The target is the microcompartment protein CcmK/EutM from Pseudomonadota. Its site is largely helical, mixing nonpolar side chains with a glutamine and several acidic residues. The binder is a nanobody of 125 residues, numbered sequentially along the chain rather than by an antibody scheme. All structures and effects on binding described here come from computation, not measurement.

Target sequence: MEKDLARHVIRVAFRNAAELQGLLVLLKEHCSAEEYKVYAAGIASAIDGIGAGLTNKVLSSHPDLAEEIEASLAKYDRLI

Starting nanobody: QVQLVESGGGLVQTGGSLRLSCAASGRTFTIKAMGWFRQAPGKEREFVSSIFWNSGRTFYANSVKGRFTISRDNAKNTVYLQMNSLKAEDTAVYYCAAATFYPSKLGREELYYYWGQGTQVTVSS

Co-folded model of the target and the binder:
Amino acid sequence: MEKDLARHVIRVAFRNAAELQGLLVLLKEHCSAEEYKVYAAGIASAIDGIGAGLTNKVLSSHPDLAEEIEASLAKYDRLI
Amino acid sequence: QVQLVESGGGLVQTGGSLRLSCAASGRTFTIKAMGWFRQAPGKEREFVSSIFWNSGRTFYANSVKGRFTISRDNAKNTVYLQMNSLKAEDTAVYYCAAATFYPSKLGREELYYYWGQGTQVTVSS
């Protein structure tokens, strides 16, 4: 996979994971602890699947993108 | 799939130091970030510090900056928290946490899926 396509795959994975991460925050604020636990487990599993199925596979072939991700998160609190 | 075990807590006087350790086991190659959170009696759990596993970039809550240092040992799959100049306000149960996807906000406990059982730190005068 070419590096420009790898960057795109990473951006798609992060956009979707970030939406699910935001949902965790929203549900914690508006649900009982018991209900939150049920949804949080499912959402964590979904995010883990995005990581294992997409992000980690791309990073194994393009390890320099890990530093790019971390630098962007450190500076902007998001991957730009 | 990732297990975390904290150690190094204890009783210490104000102005003293402690070093906490957190050993990770299991599928540790999936870890992207590790961090420390703490919970004092009757309070919400709060962010203390975190570190990106790949780069070693570190982050700190304002209340601990300049006093606490997070570090990692990749060979041992272990993260450390060096706590200096301890205050009574630092008394809490300290939890190690790990994220296997990059947290979009490093201080949000919801974004860390794996947790240790905690280690007590007590600071007395």

The nanobody's CDR2 loop lies against the helix bearing target Glu70, while CDR3 reaches across Phe14, Gln21 and Ile47. Each design makes one substitution in the parent, the best design up to that point.

## Design 1: Tyr102→Leu

Tyr102, in CDR3, packs against target Phe14, Ile69, Glu70 and Leu73, hydrogen-bonds to Glu70 and makes a backbone hydrogen bond to Gln21. With leucine here, predicted affinity decreases. Leucine keeps most of these contacts but loses Ile69 and the bond to Glu70, suggesting that a shorter, purely nonpolar side chain leaves the site partly unsatisfied.

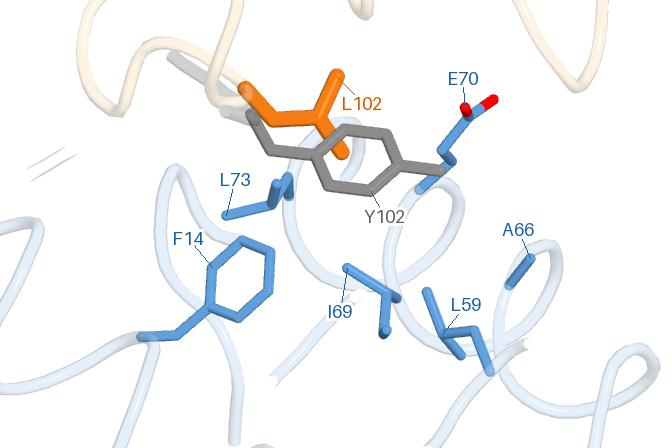
Tyr102→Leu near Phe14, Ile69, Glu70 and Leu73, with the old side chain gray, the new one orange and target residues blue. The close-ups each come from a single predicted structure, whose polar contacts are dashed; the discussion ignores those that don't recur across predictions.

## Design 2: Ser104→Pro

Ser104 of CDR3 forms side-chain and backbone hydrogen bonds with target Gln21. Proline is expected to reduce affinity. It only grazes Gln21, Leu73 and Asp77, and binder Tyr102 also loses its backbone bond to Gln21. Lacking a hydroxyl and an amide hydrogen, proline probably cannot sustain this polar arrangement.

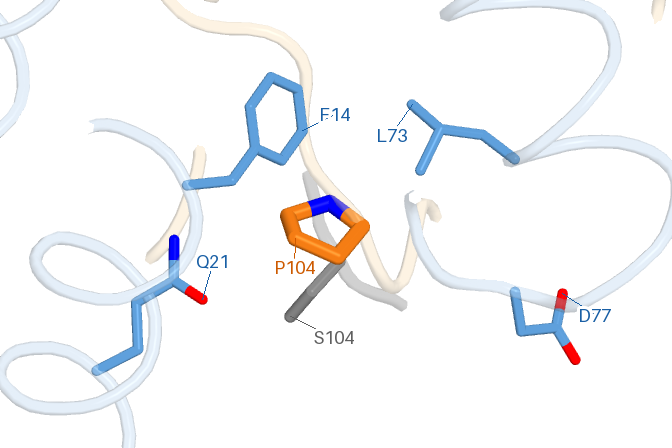
Ser104→Pro beside target Gln21, Leu73 and Asp77.

## Design 3: Tyr102→Glu

Glutamate replaces the ring that rests on target Phe14, Ile69 and Leu73 and bonds to Glu70. Predicted affinity decreases sharply. No reliable pose emerges, but a carboxylate would plausibly be unwelcome among nonpolar side chains and next to the like charge of Glu70.

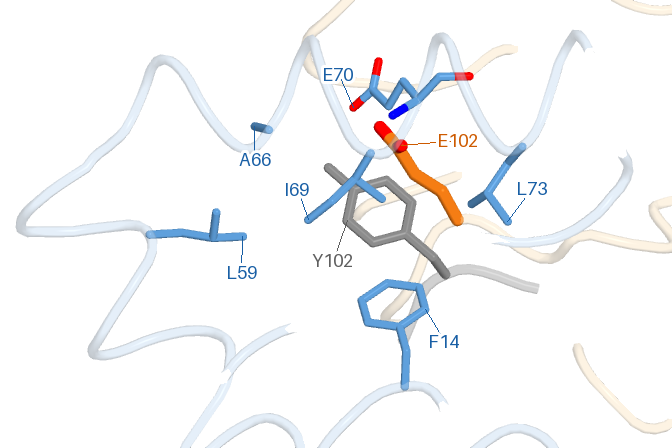
Tyr102→Glu, laid onto the parent's pose, among target Phe14, Ile69, Glu70 and Leu73.

## Design 4: Tyr102→Asp

The same tyrosine, with its nonpolar packing and its bond to target Glu70, becomes aspartate. This is expected to reduce affinity greatly. The binder's placement is again uncertain; aspartate presumably shares glutamate's charge problem while covering even less surface.

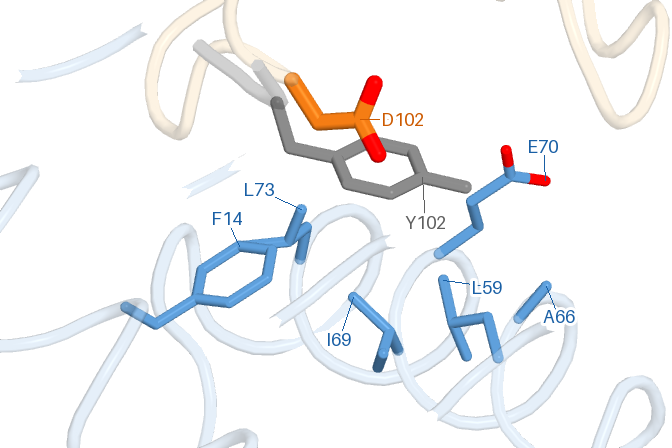
Tyr102→Asp with target Phe14, Ile69, Glu70 and Leu73.

## Design 5: Phe101→Leu

Phe101, in CDR3, sits against target Phe14, Ala17, Ile47, Ile50 and Gly51. Predicted affinity decreases when leucine takes its place. Leucine touches Ile47, Asp48 and Gly51 but no longer reaches Phe14, Ala17 or Ile50, and binder residues 102 and 104 lose their backbone bonds to Gln21. A poorer fit here seems to shift the surrounding loop.

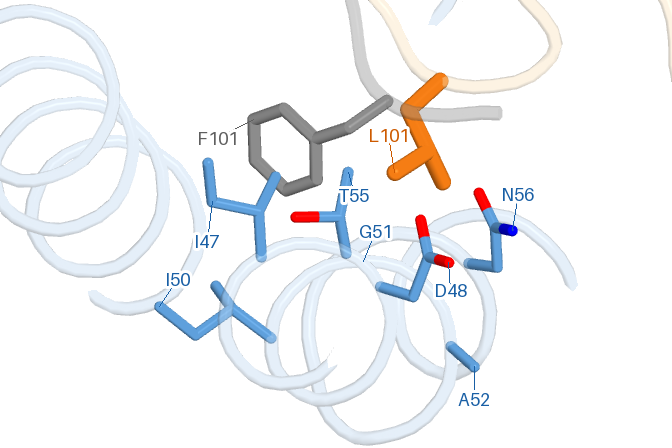
Phe101→Leu near target Ile47, Asp48, Ile50 and Gly51.

## Design 6: Tyr102→Phe

This substitution removes only the hydroxyl from the tyrosine that packs on target Phe14 and bonds to Glu70. It is expected to reduce affinity. The ring keeps its packing partners and adds Leu59, but the hydrogen bonds from this position to Glu70 and Gln21 disappear. The hydroxyl therefore appears to contribute something that packing cannot replace.

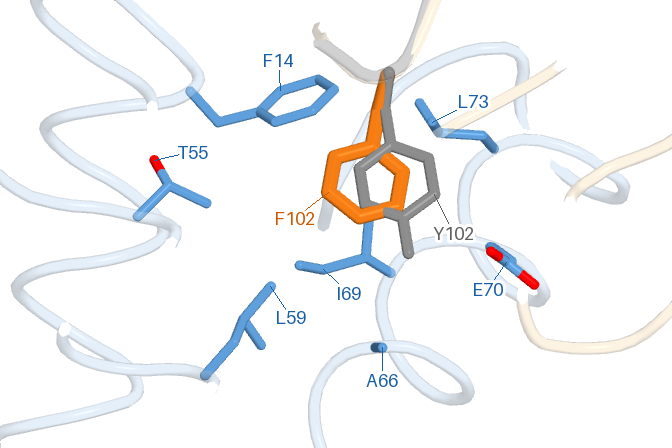
Tyr102→Phe among target Phe14, Leu59, Ile69, Glu70 and Leu73.

## Design 7: Phe52→Gly

Phe52 of CDR2 lies on target Glu70 and Leu73. Without its side chain, predicted affinity decreases. Glycine makes no lasting contact, and binder Tyr102 loses its hydrogen bond to Glu70. The ring may both cover the helix and help position neighboring groups.

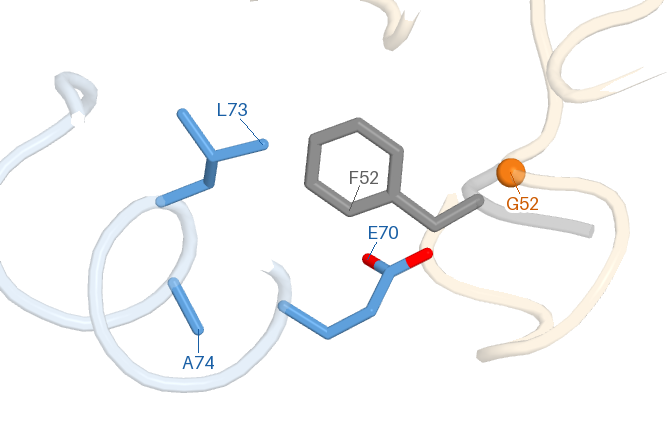
Phe52→Gly opposite target Glu70, Leu73 and Ala74.

## Design 8: Tyr102→Gly

Glycine removes the whole side chain that spans target Phe14, Ile69, Glu70 and Leu73. A large decrease in affinity is predicted, and the complex cannot be modelled with confidence. Since no charge is introduced, the lost packing, perhaps with added loop flexibility, seems enough to undermine the interface.

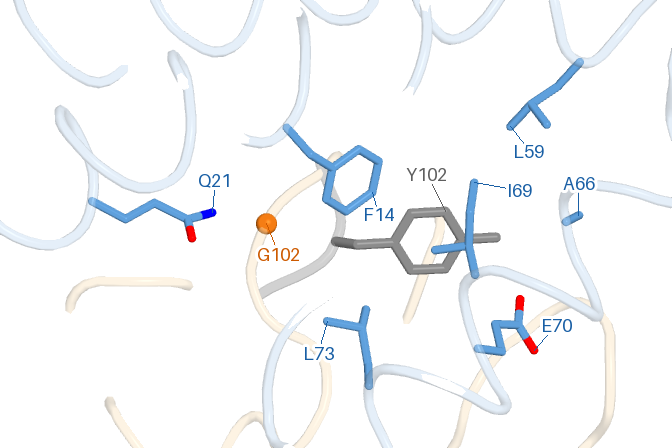
Tyr102→Gly, superimposed on the parent's pose, with target Phe14, Ile69, Glu70 and Leu73.

## Design 9: Phe101→Trp

A larger ring replaces the phenylalanine lodged against target Phe14, Ala17 and Ile47. The substitution is expected to reduce affinity markedly. Tryptophan keeps the old contacts and adds Ala13 and Thr55, yet binder Tyr102 and Ser104 lose their hydrogen bonds to Gln21. Its bulk probably displaces the loop; taken with leucine, this suggests a site closely matched to phenylalanine.

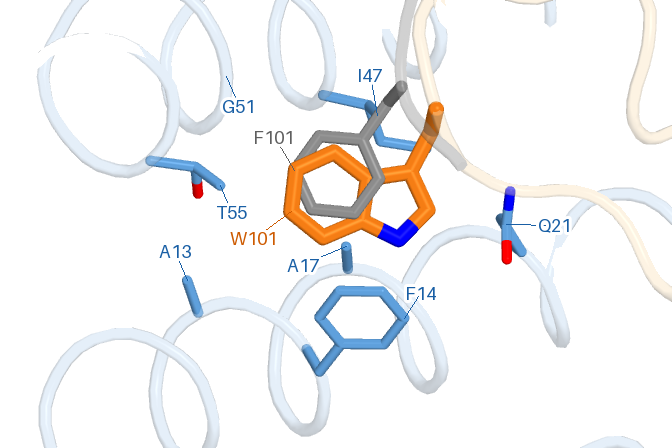
Phe101→Trp among target Ala13, Phe14, Ala17, Ile47 and Thr55.

## Design 10: Leu111→Trp

Leu111, later in CDR3, rests against target Gln21. Tryptophan here decreases predicted affinity. It extends to Ala17 and Ile47, while the hydrogen bonds from binder Tyr102 and Ser104 to Gln21 are lost. The ring may crowd a surface that Phe101 already occupies.

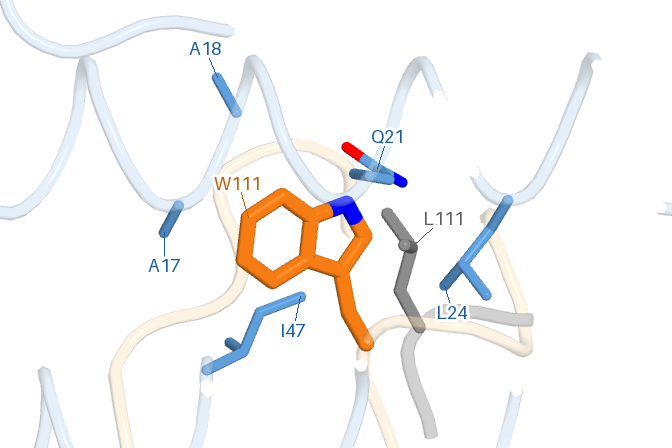
Leu111→Trp near target Ala17, Gln21 and Ile47.

## Design 11: Asn54→Phe

Asn54, in CDR2, packs against target Glu70. Exchanging it for phenylalanine is expected to reduce affinity. The ring settles on Ala66 and Glu67 instead, and this partly charged surface probably suits a small polar residue better.

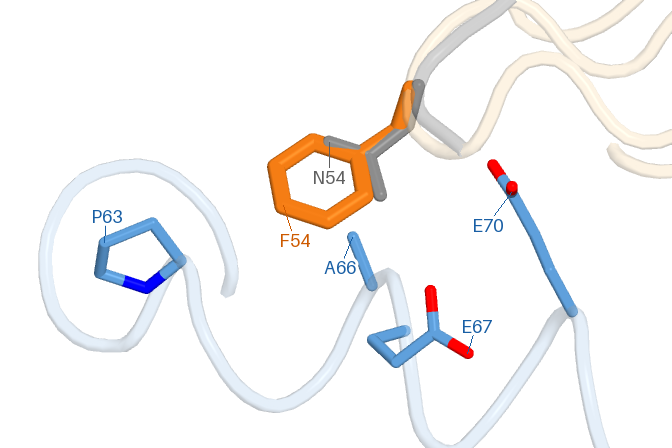
Asn54→Phe beside target Ala66, Glu67 and Glu70.

## Design 12: Ser104→Thr

Threonine adds a methyl group to the serine that hydrogen-bonds with target Gln21. Predicted affinity increases, and this design becomes the parent. Thr104 retains the bonds to Gln21 and also packs on Ala18. Unlike proline, it preserves serine's polar groups, so the gain plausibly comes from a little extra packing.

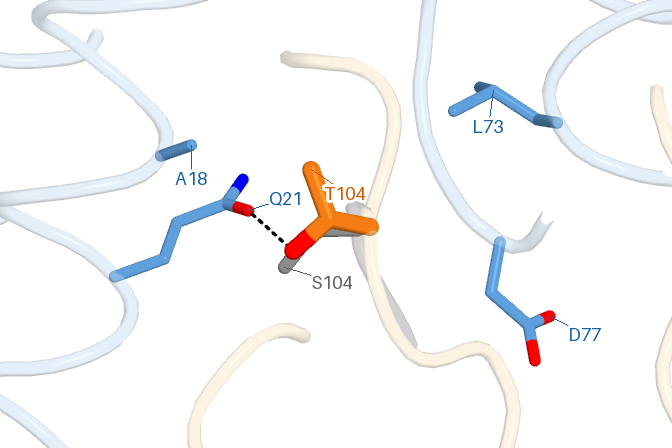
Ser104→Thr near target Ala18 and Gln21.

## Design 13: Arg57→Asn

Arg57 of CDR2 forms a salt bridge with target Glu67 and lies along Glu70 and Ala71. Asparagine is expected to reduce affinity relative to the new parent. It merely brushes Glu70 and Ala74, apparently lacking the reach and positive charge that complement this acidic helix.

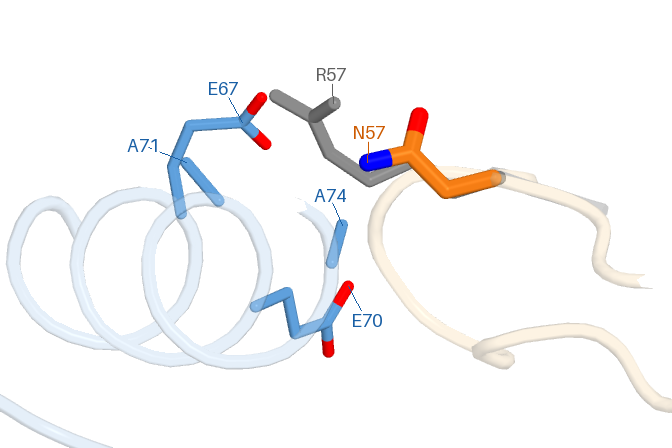
Arg57→Asn facing target Glu67, Glu70, Ala71 and Ala74.

## Design 14: Tyr113→Leu

Tyr113, near the end of CDR3, packs on target Ala44. With leucine, predicted affinity decreases. The Ala44 contact survives, although binder Glu110 loses touch with Leu24. The contacts explain little, but a broad ring may cover this alanine-rich surface better.

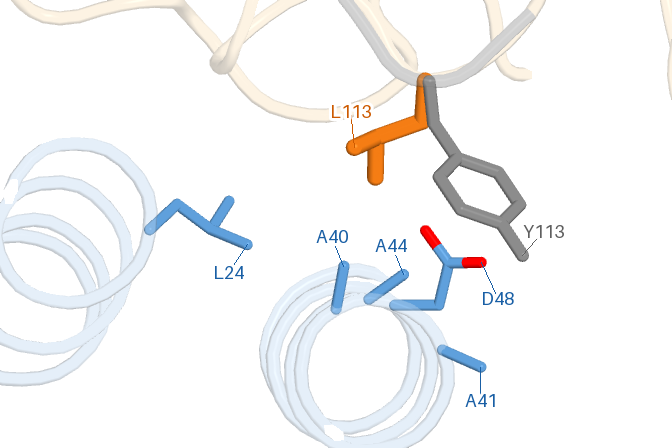
Tyr113→Leu near target Leu24, Ala40, Ala41 and Ala44.

## Design 15: Leu111→Lys

Lysine replaces the leucine lying against target Gln21. This is expected to enhance affinity, and the design, which retains Thr104, becomes the parent. Lys111 itself scarcely meets Gln21. Elsewhere, binder Phe29 gains a backbone hydrogen bond to Asn56, and Asn54 gains one to Glu70 along with packing on Ala66, while Phe101 loses Phe14, Ile50 and Gly51. The benefit seems indirect, perhaps a resettling of the loops once position 111 stops pressing on the target.

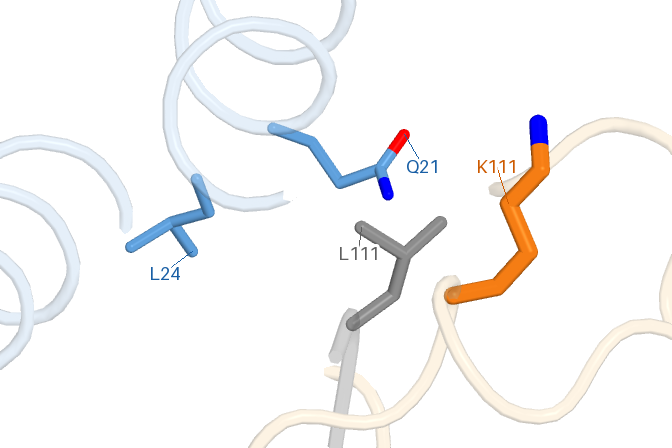
Leu111→Lys beside target Gln21 and Leu24.

## Design 16: Pro103→Arg

Pro103, in CDR3, makes only glancing contact with target Leu73. Arginine brings a steep decrease in predicted affinity. It forms a salt bridge with Asp48, but binder Thr100 loses its hydrogen bond to that residue, and Phe29 and Lys32 of CDR1 lose theirs to Asn56. Proline probably holds the loop in a shape worth more than the new ion pair.

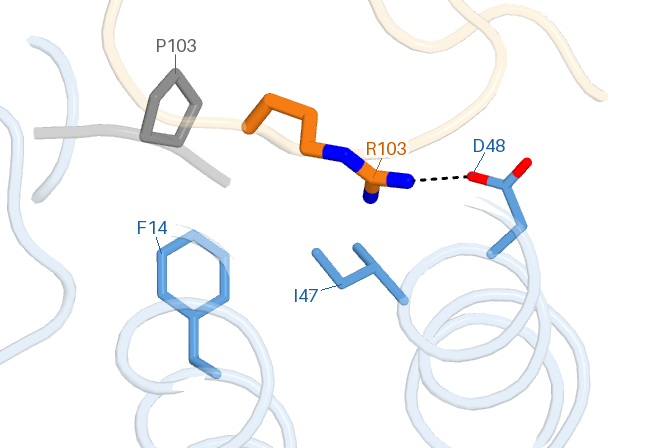
Pro103→Arg near target Phe14, Ile47 and Asp48.

## Design 17: Lys105→Trp

Lys105 of CDR3 makes a salt bridge and a backbone hydrogen bond with target Asp77, while lying close to the like charge of Arg78. Tryptophan is expected to reduce affinity substantially. It packs on and hydrogen-bonds to Asp77, but the salt bridge is gone, and binder Asn54 and Ser55 give up contacts with Glu70. Pairing with Asp77 appears to outweigh any repulsion from Arg78.

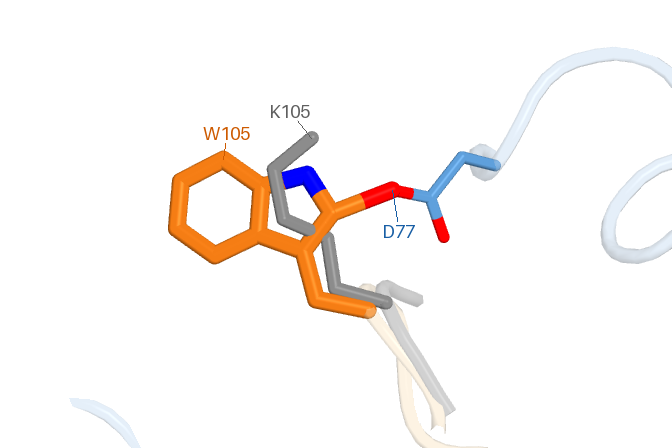
Lys105→Trp beside target Asp77.

## Design 18: Lys111→Gln

Glutamine replaces the lysine that only skims target Gln21. Predicted affinity decreases greatly. Gln111 packs on Gln21, as leucine did, and the backbone bonds from binder Phe29 to Asn56 and Asn54 to Glu70 vanish. Leucine, tryptophan and glutamine all lean on Gln21, so lysine's advantage may lie in staying clear of it, though its charge could also matter.

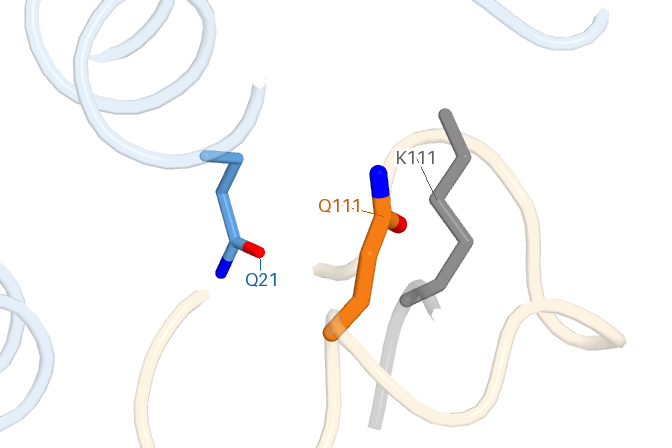
Lys111→Gln next to target Gln21.

## What the target asks of a binder

The best design overall is design 15, which carries Ser104→Thr and Leu111→Lys. Its interface is modelled with confidence, and its predicted affinity is much higher than that of the starting nanobody.

Final nanobody: QVQLVESGGGLVQTGGSLRLSCAASGRTFTIKAMGWFRQAPGKEREFVSSIFWNSGRTFYANSVKGRFTISRDNAKNTVYLQMNSLKAEDTAVYYCAAATFYPTKLGREEKYYYWGQGTQVTVSS

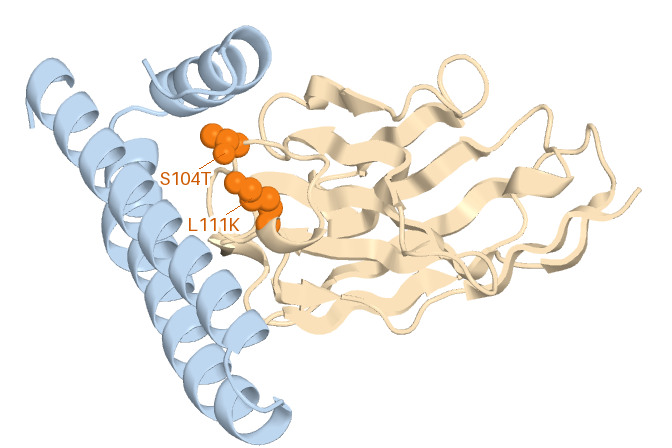
The final complex, with the target pale blue, the binder pale orange and the side chains that differ from the start shown as orange spheres.

The predictions favor an aromatic core in CDR3. Binder position 102 prefers tyrosine, whose ring meets target Phe14, Ile69 and Leu73 while its hydroxyl can bond to Glu70. Position 101 prefers phenylalanine, against Ala17 and Ile47, over either leucine or tryptophan. Phe52 on Glu70 and Leu73, and Tyr113 on Ala40 and Ala44, extend the aromatic coverage.

Around this core, the predictions favor polar and positive partners for the target's acids: Arg57 for Glu67, Lys105 for Asp77 and the small Asn54 beside Glu70. They also favor proline at 103, lysine at 111 and threonine at 104. In the final model, Thr104 rests on Asp77 and no longer bonds to Gln21, so its precise role is uncertain.

The changes to avoid are an acid or glycine at 102, proline at 104, glutamine at 111, and tryptophan at 101, 105 or 111. On this target, a new contact is often predicted to bring no benefit when it unsettles existing hydrogen bonds.